# Side chains at the interface of a minibinder and an M23 peptidase

The target was an M23 family peptidase from Flavobacterium.

Target sequence: MGTKKILYIIGGIAITYLFMSTGKAFAKIVNGQKIRGLDGWGSGAFGASRSGGSRKHSGVDVIAAPGQPVLAPFSGTIKRVAMPYADDFSYKGFVIENDTYEAKIFYALLTVPVGSTVVAGAPVATAQNIAAKYGSTMNNHVHFEVRSKSTGALIDPTNLFG

Starting minibinder sequence: MEYEVDNLDEAVKLMNELRKKVGLPPELKLIIQRKGNKIYLTASRSPKAPNIYIILELTYDPKTGKYKAIFHQGVDIKEYFDP

The two are predicted to dock like this:
């Protein structure tokens, strides 16, 4: 769900009201979206332990089969390619932003050019086979993280998908 | 941006031209990485934008005997992302 506009006319002056549906800031990024649970490599939940406890998971992992379409989480612009591994550029991702959010999605190959303007829910990438890198005890997924542009803070998106 | 080059030497020349076009000096370190049927040429970074990279990604096409080259500007590179 997103911002909706309602037009009212008062004494010949048109007034547009914007309202937002709480809890629905993002569109699903994978059809049939499920968060990666605990597997042989850890949990995909936001805030789950990483790097022996010295880091927390900066987003959520969304289950995705290799080649599955990855969808835009909001209407915005594809800003840049991401490379989560400096020694292995075969695994990629991208940054998408609008005026409110900057999101990073890893383990996905863009199918639209950088600079594209896209609408929420549009296919923009295909999921990679990250389990091929880590082994079959990892469930294949894409990583989704998002920051508020006004505060710079990570947002826990777990309950914010429509 | 997509390009076509005959060989790795021509790809290095193209990468140096692309550095100039985006305002990067040619003396920045060029790192070559090979994985599968792909070769990546990376300019490490600008002093003004230390986390911004450019990458020329080469894929050999055996039908033409040439490389398809894709230029990525402003790439967000992480040392290692723990999944």

All structures and binding changes described here were computed, not measured.

## The binder's strands and the target around Phe89

Step 1 changed binder Tyr40 to Met, and the predicted interaction with the target suffered badly. Tyr40, on the third strand, had rested against target Phe89. The variant could not be placed reliably on the target, so its contacts were unknown. A flexible methionine may have been a poor substitute for a flat ring next to another ring. Tyr40 stayed.

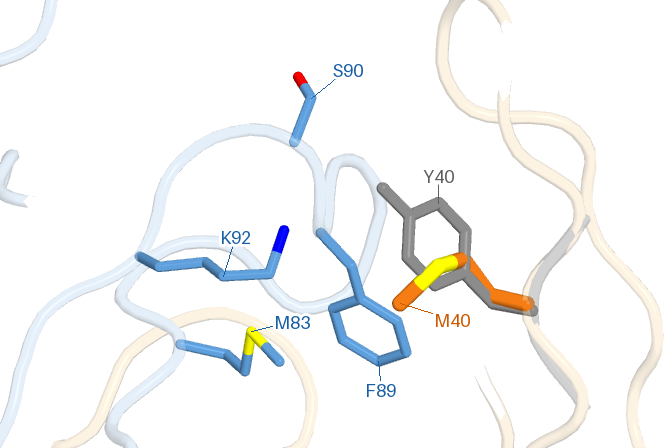
Binder Tyr40 to Met, overlaid on the earlier pose near target Phe89 and Lys92, with the old side chain gray, the new one orange and target residues blue. The close-ups each come from a single predicted structure, whose polar contacts are dashed; the text follows the consensus of the predictions, so the two can differ.

Step 2 swapped binder Asp76 to Glu and Ile77 to Val; predicted binding was enhanced. Both positions lay on the sixth strand. Glu76 kept the backbone hydrogen bonds to target Val81 and Met83 and the salt bridge to target Lys104, though in this model it no longer touched target Arg80. Val77 stayed against target Ala86 and Phe89 but lost contact with target Met83. The longer acid may have reached the lysine more comfortably, or the smaller valine may have fitted better, but neither was tested alone. Both swaps were carried forward.

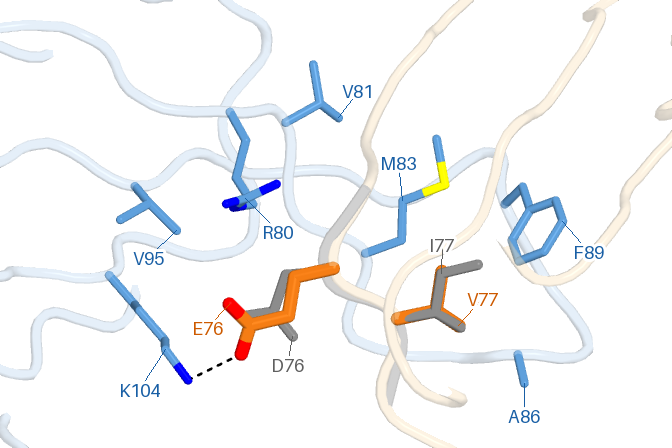
Binder Asp76 to Glu and Ile77 to Val, with target Val81, Met83, Phe89 and Lys104.

Step 3, binder Gln33 to Lys, was a probable wash in the prediction. In the model of the best design so far, this second-strand glutamine only leaned against target Phe89. Lysine kept that contact and added a hydrogen bond to the backbone of target Ala86, with no evident benefit. The swap was not kept.

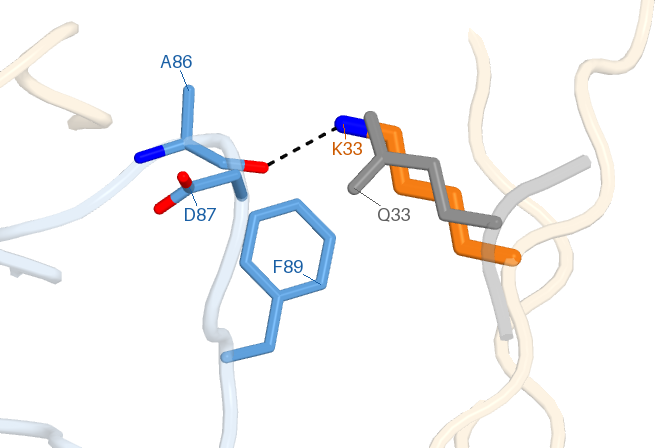
Binder Gln33 to Lys beside target Ala86, Asp87 and Phe89.

When step 4 changed binder Ile52 to Arg, the modelled complex was far weaker. Ile52, on the fourth strand, had lain against target Arg80, and no dependable arrangement emerged for the variant. An isoleucine can cover the hydrocarbon part of an arginine side chain, whereas a second arginine brings a like charge, so repulsion was a plausible cause. Ile52 was retained.

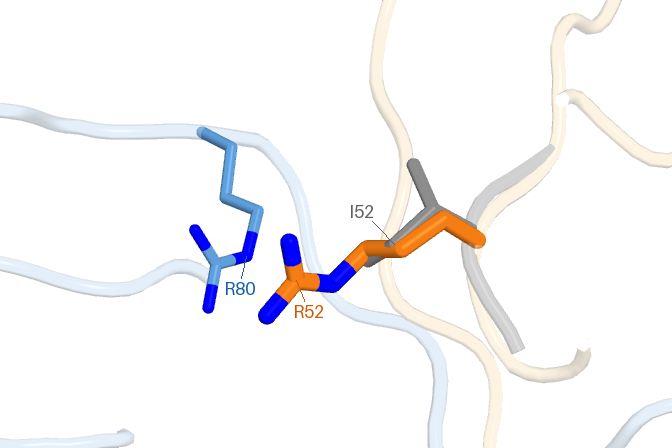
Binder Ile52 to Arg next to target Arg80.

## The binder's C-terminal loop and the neighbouring strands

Think of step 5, binder Val77 to Met with Phe81 to Ile, as a large downgrade to predicted binding. Val77 had touched target Ala86 and Phe89. Phe81, in the terminal loop, had nestled among target Pro84, Phe106 and His143, with backbone hydrogen bonds to target Pro84 and Tyr85. The variant's position was uncertain. Losing the ring at 81, lengthening the side chain at 77, or both could have spoiled the fit. Neither swap was kept.

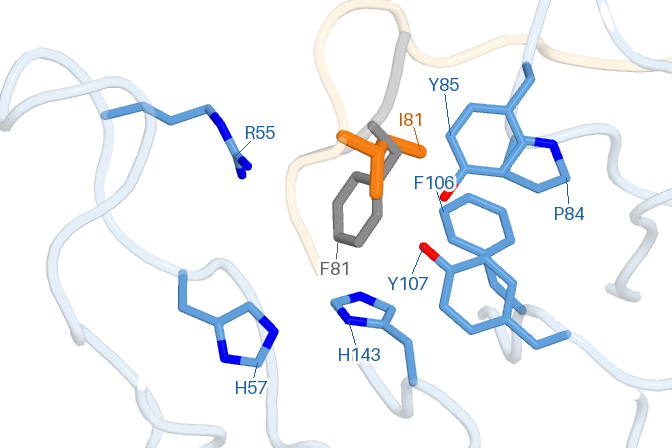
Binder Phe81 to Ile among target Pro84, Tyr85, Phe106 and His143.

Step 6 took binder Lys78 to Glu: computed binding held steady against the best design so far. Either residue at this loop position made backbone hydrogen bonds with target Met83 and Ala86 and lay against target Pro84 and Phe106. Glutamate added a salt bridge to target Lys104, perhaps offset by the cost of stripping water from the charges. The tolerance of a charge reversal suggested that the shared contacts mattered more than the charge. Lys78 remained.

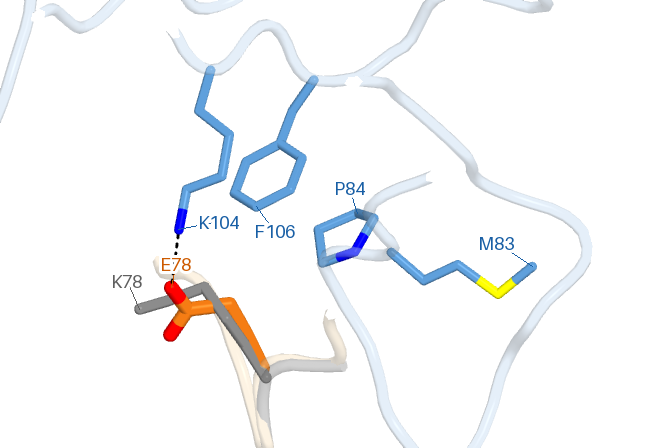
Binder Lys78 to Glu, with target Met83, Pro84, Lys104 and Phe106.

Step 7 combined binder Tyr40 to Arg with Tyr80 to Trp, and the predicted interaction suffered greatly. Tyr40 had met target Phe89, while Tyr80 in the loop had touched target Tyr85 and hydrogen-bonded to target Tyr134. No trustworthy complex was obtained. Arginine may have put an unwelcome charge near target Lys92, and tryptophan is bulkier than tyrosine and lacks its hydroxyl, but the effects could not be separated. Both tyrosines stayed.

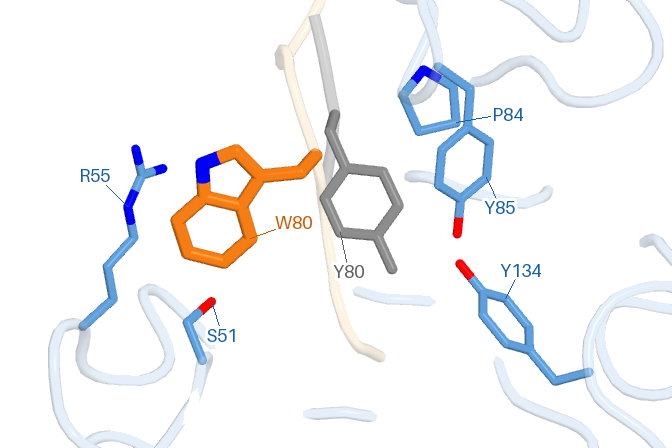
Binder Tyr80 to Trp near target Tyr85 and Tyr134.

Step 8 swapped binder Thr42 to Ala; modelled binding was enhanced. On the third strand, both the old and new residues touched target Phe89. Elsewhere, binder Lys35 gained a hydrogen bond to the backbone of target Asp87. Replacing a branched, polar side chain with a methyl group may have let the target's ring settle more easily against the sheet. Ala42 joined the best design so far.

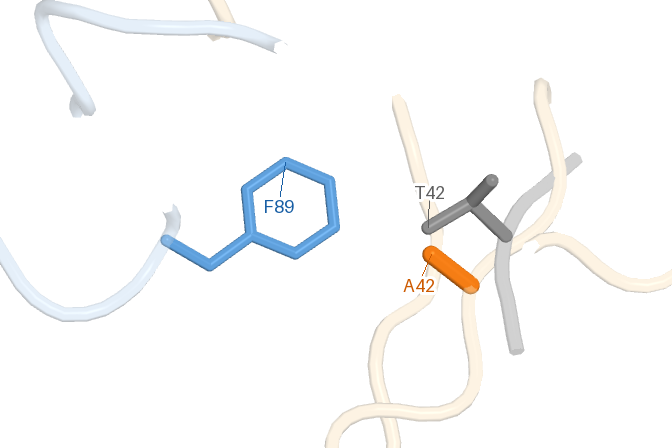
Binder Thr42 to Ala beside target Phe89.

Step 9, binder Tyr40 to Ser with Pro83 to Gln, was predicted to be a severe impairment. By now Tyr40 both touched target Phe89 and hydrogen-bonded to target Lys92. Pro83, the binder's last residue, had sat against target Tyr107, Tyr134 and Met138, its backbone hydrogen-bonding to target Arg36 and Arg50. The variant's binding mode was unresolved. Each swap traded a ring for a polar side chain, so either might have cost nonpolar contact. Both were dropped.

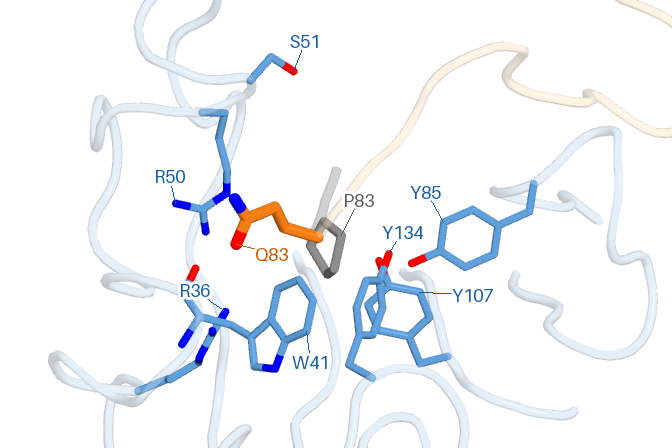
Binder Pro83 to Gln, with target Arg36, Arg50, Tyr107 and Tyr134.

When step 10 changed binder Glu79 to Arg, the predicted complex was much weaker. This loop position kept its backbone hydrogen bond with target Ala86, and binder Val77 even gained a contact with target Met83. The contacts did not explain the loss, although longer-range repulsion from the site's arginines and lysines was a possibility. Glu79 stayed.

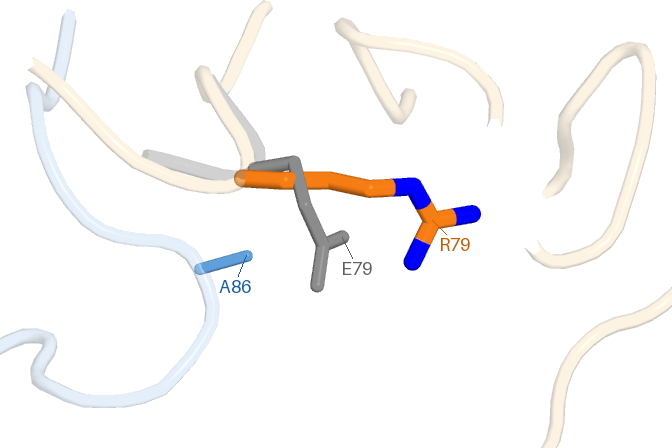
Binder Glu79 to Arg next to target Ala86.

## The target's Pro84 to Lys92 loop and His143

Step 11, binder Tyr40 to Val, amounted to a downgrade in expected binding. Valine still touched target Phe89 but could not hydrogen-bond to target Lys92, and binder Ile55 lost its own contact with that phenylalanine. Binder Lys35 exchanged its bond to the backbone of target Asp87 for a salt bridge with target Asp88, and binder Asp82 gained a backbone hydrogen bond to target Arg55. Together with the methionine result, this suggested that hydrophobicity alone could not replace tyrosine's shape and hydroxyl. Tyr40 was kept.

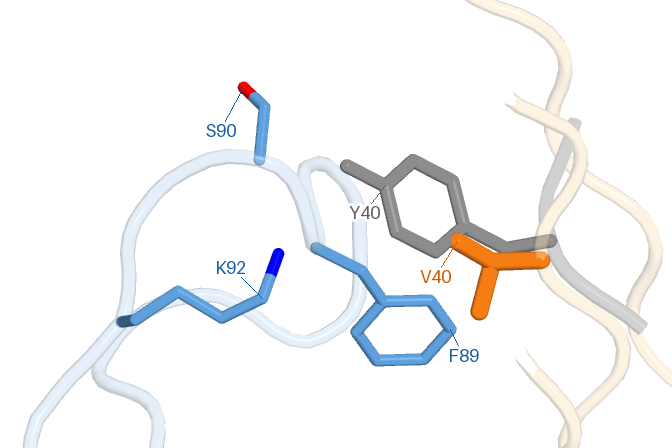
Binder Tyr40 to Val, with target Phe89, Ser90 and Lys92.

Step 12 took binder Gln33 to Met: computed binding deteriorated sharply. In the best design so far, Gln33 now hydrogen-bonded to the backbone of target Ala86 and Phe89 and lay against target Asp87 and Phe89. The variant could not be positioned with any certainty. Methionine is similar in size but has no amide, so the loss of those hydrogen bonds was a likely cause. The swap was discarded.

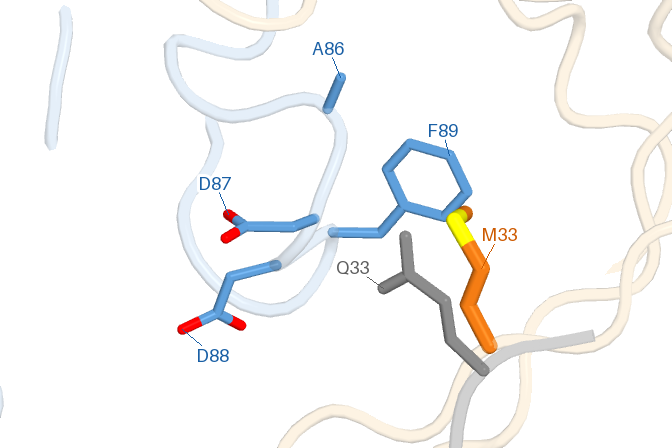
Binder Gln33 to Met, overlaid on the earlier pose beside target Ala86, Asp87, Asp88 and Phe89.

Step 13 changed binder Phe81 to His, and the predicted interaction benefited. Histidine preserved the backbone hydrogen bonds and the contacts with target Pro84, Phe106 and His143, and added a hydrogen bond to that target histidine. Next door, binder Asp82 gained a salt bridge with target Arg55 but lost its backbone hydrogen bond to target Arg50 and its bond to the backbone of target Ser51. A flat ring bearing polar nitrogens appeared to suit this partly polar pocket. His81 was carried forward.

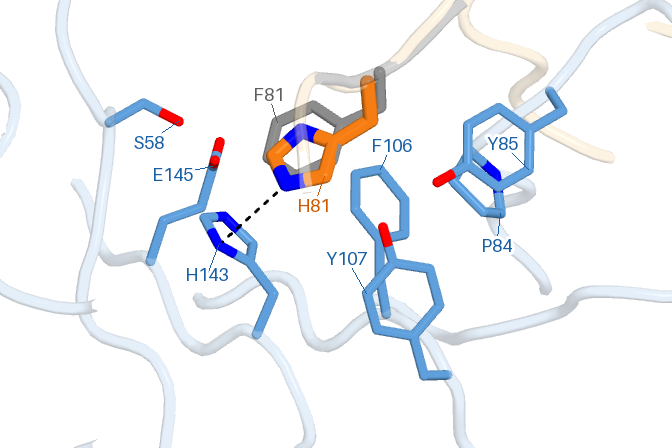
Binder Phe81 to His among target Pro84, Tyr85, Phe106 and His143.

Step 14 again swapped binder Gln33 to Lys; predicted binding was diminished. Lysine touched only target Phe89, giving up glutamine's hydrogen bonds to the target backbone. Binder Lys35 and Tyr40 also lost their hydrogen bonds to target Asp87 and Lys92, respectively. New salt bridges, from binder Lys35 to target Asp88 and binder Glu57 to target Lys92, apparently did not compensate. The same swap had been neutral in step 3, perhaps because glutamine in that model had no hydrogen bonds to the target to lose. Gln33 remained.

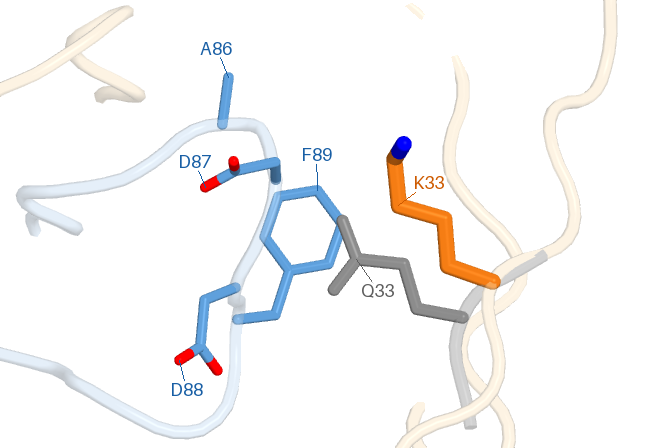
Binder Gln33 to Lys, with target Ala86, Asp87, Asp88 and Phe89.

Step 15, binder Gln33 to Trp with His72 to Leu, was a major impairment in the prediction. Gln33 had bonded to the target loop, whereas His72, on the fifth strand, had made no consistent contact with the target. No reliable placement was found. A bulky tryptophan in place of the amide was the more obvious suspect, but an effect of leucine on the binder's fold could not be excluded. Neither swap was kept.

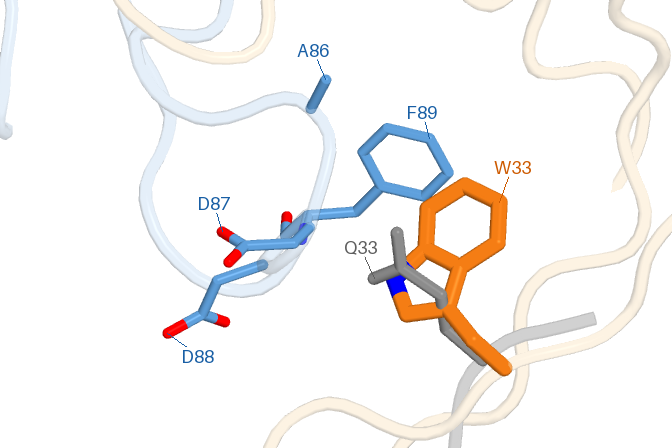
Binder Gln33 to Trp, overlaid on the earlier pose near target Ala86, Asp87 and Phe89.

## The whole interface

The best design overall came from step 13 and carried Thr42 to Ala, Asp76 to Glu, Ile77 to Val and Phe81 to His. It was predicted to bind far better than the start, and its interface was modelled with confidence.

Final sequence: MEYEVDNLDEAVKLMNELRKKVGLPPELKLIIQRKGNKIYLAASRSPKAPNIYIILELTYDPKTGKYKAIFHQGVEVKEYHDP

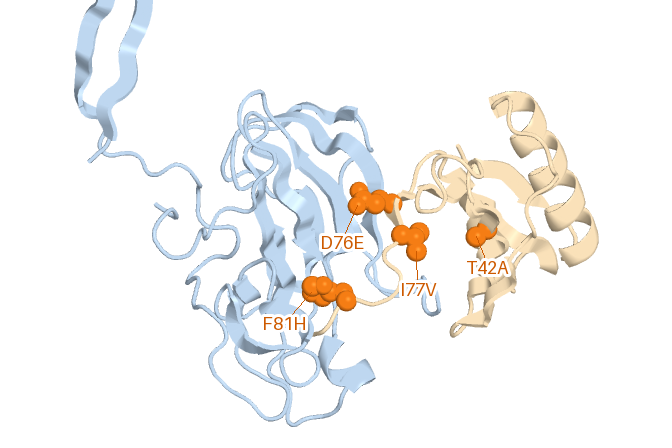
The final complex, with the target pale blue, the binder pale orange and side chains that differ from the start shown as orange spheres.

Around target Phe89, the predictions favored a binder with tyrosine at 40, a small alanine at 42, nonpolar contacts from 55 and 77, and a glutamine at 33 that could hydrogen-bond to the target backbone. Binder residues 76, 78 and 79 held the target through backbone hydrogen bonds. Along that stretch, Glu76, facing target Lys104, and Val77 were favored as a pair, while position 78 accepted either lysine or glutamate. At binder position 81, the preference was for a ring able to hydrogen-bond to target His143. Binder Tyr80, Asp82 and Pro83 extended the interface toward target Tyr134, Arg55 and Arg50, though none was varied alone.

The predictions disfavored arginine at binder positions 52 and 79, non-aromatic replacements for Tyr40, and giving up the amide of Gln33 once it was bonded to the target. An added salt bridge was not always enough to improve predicted binding.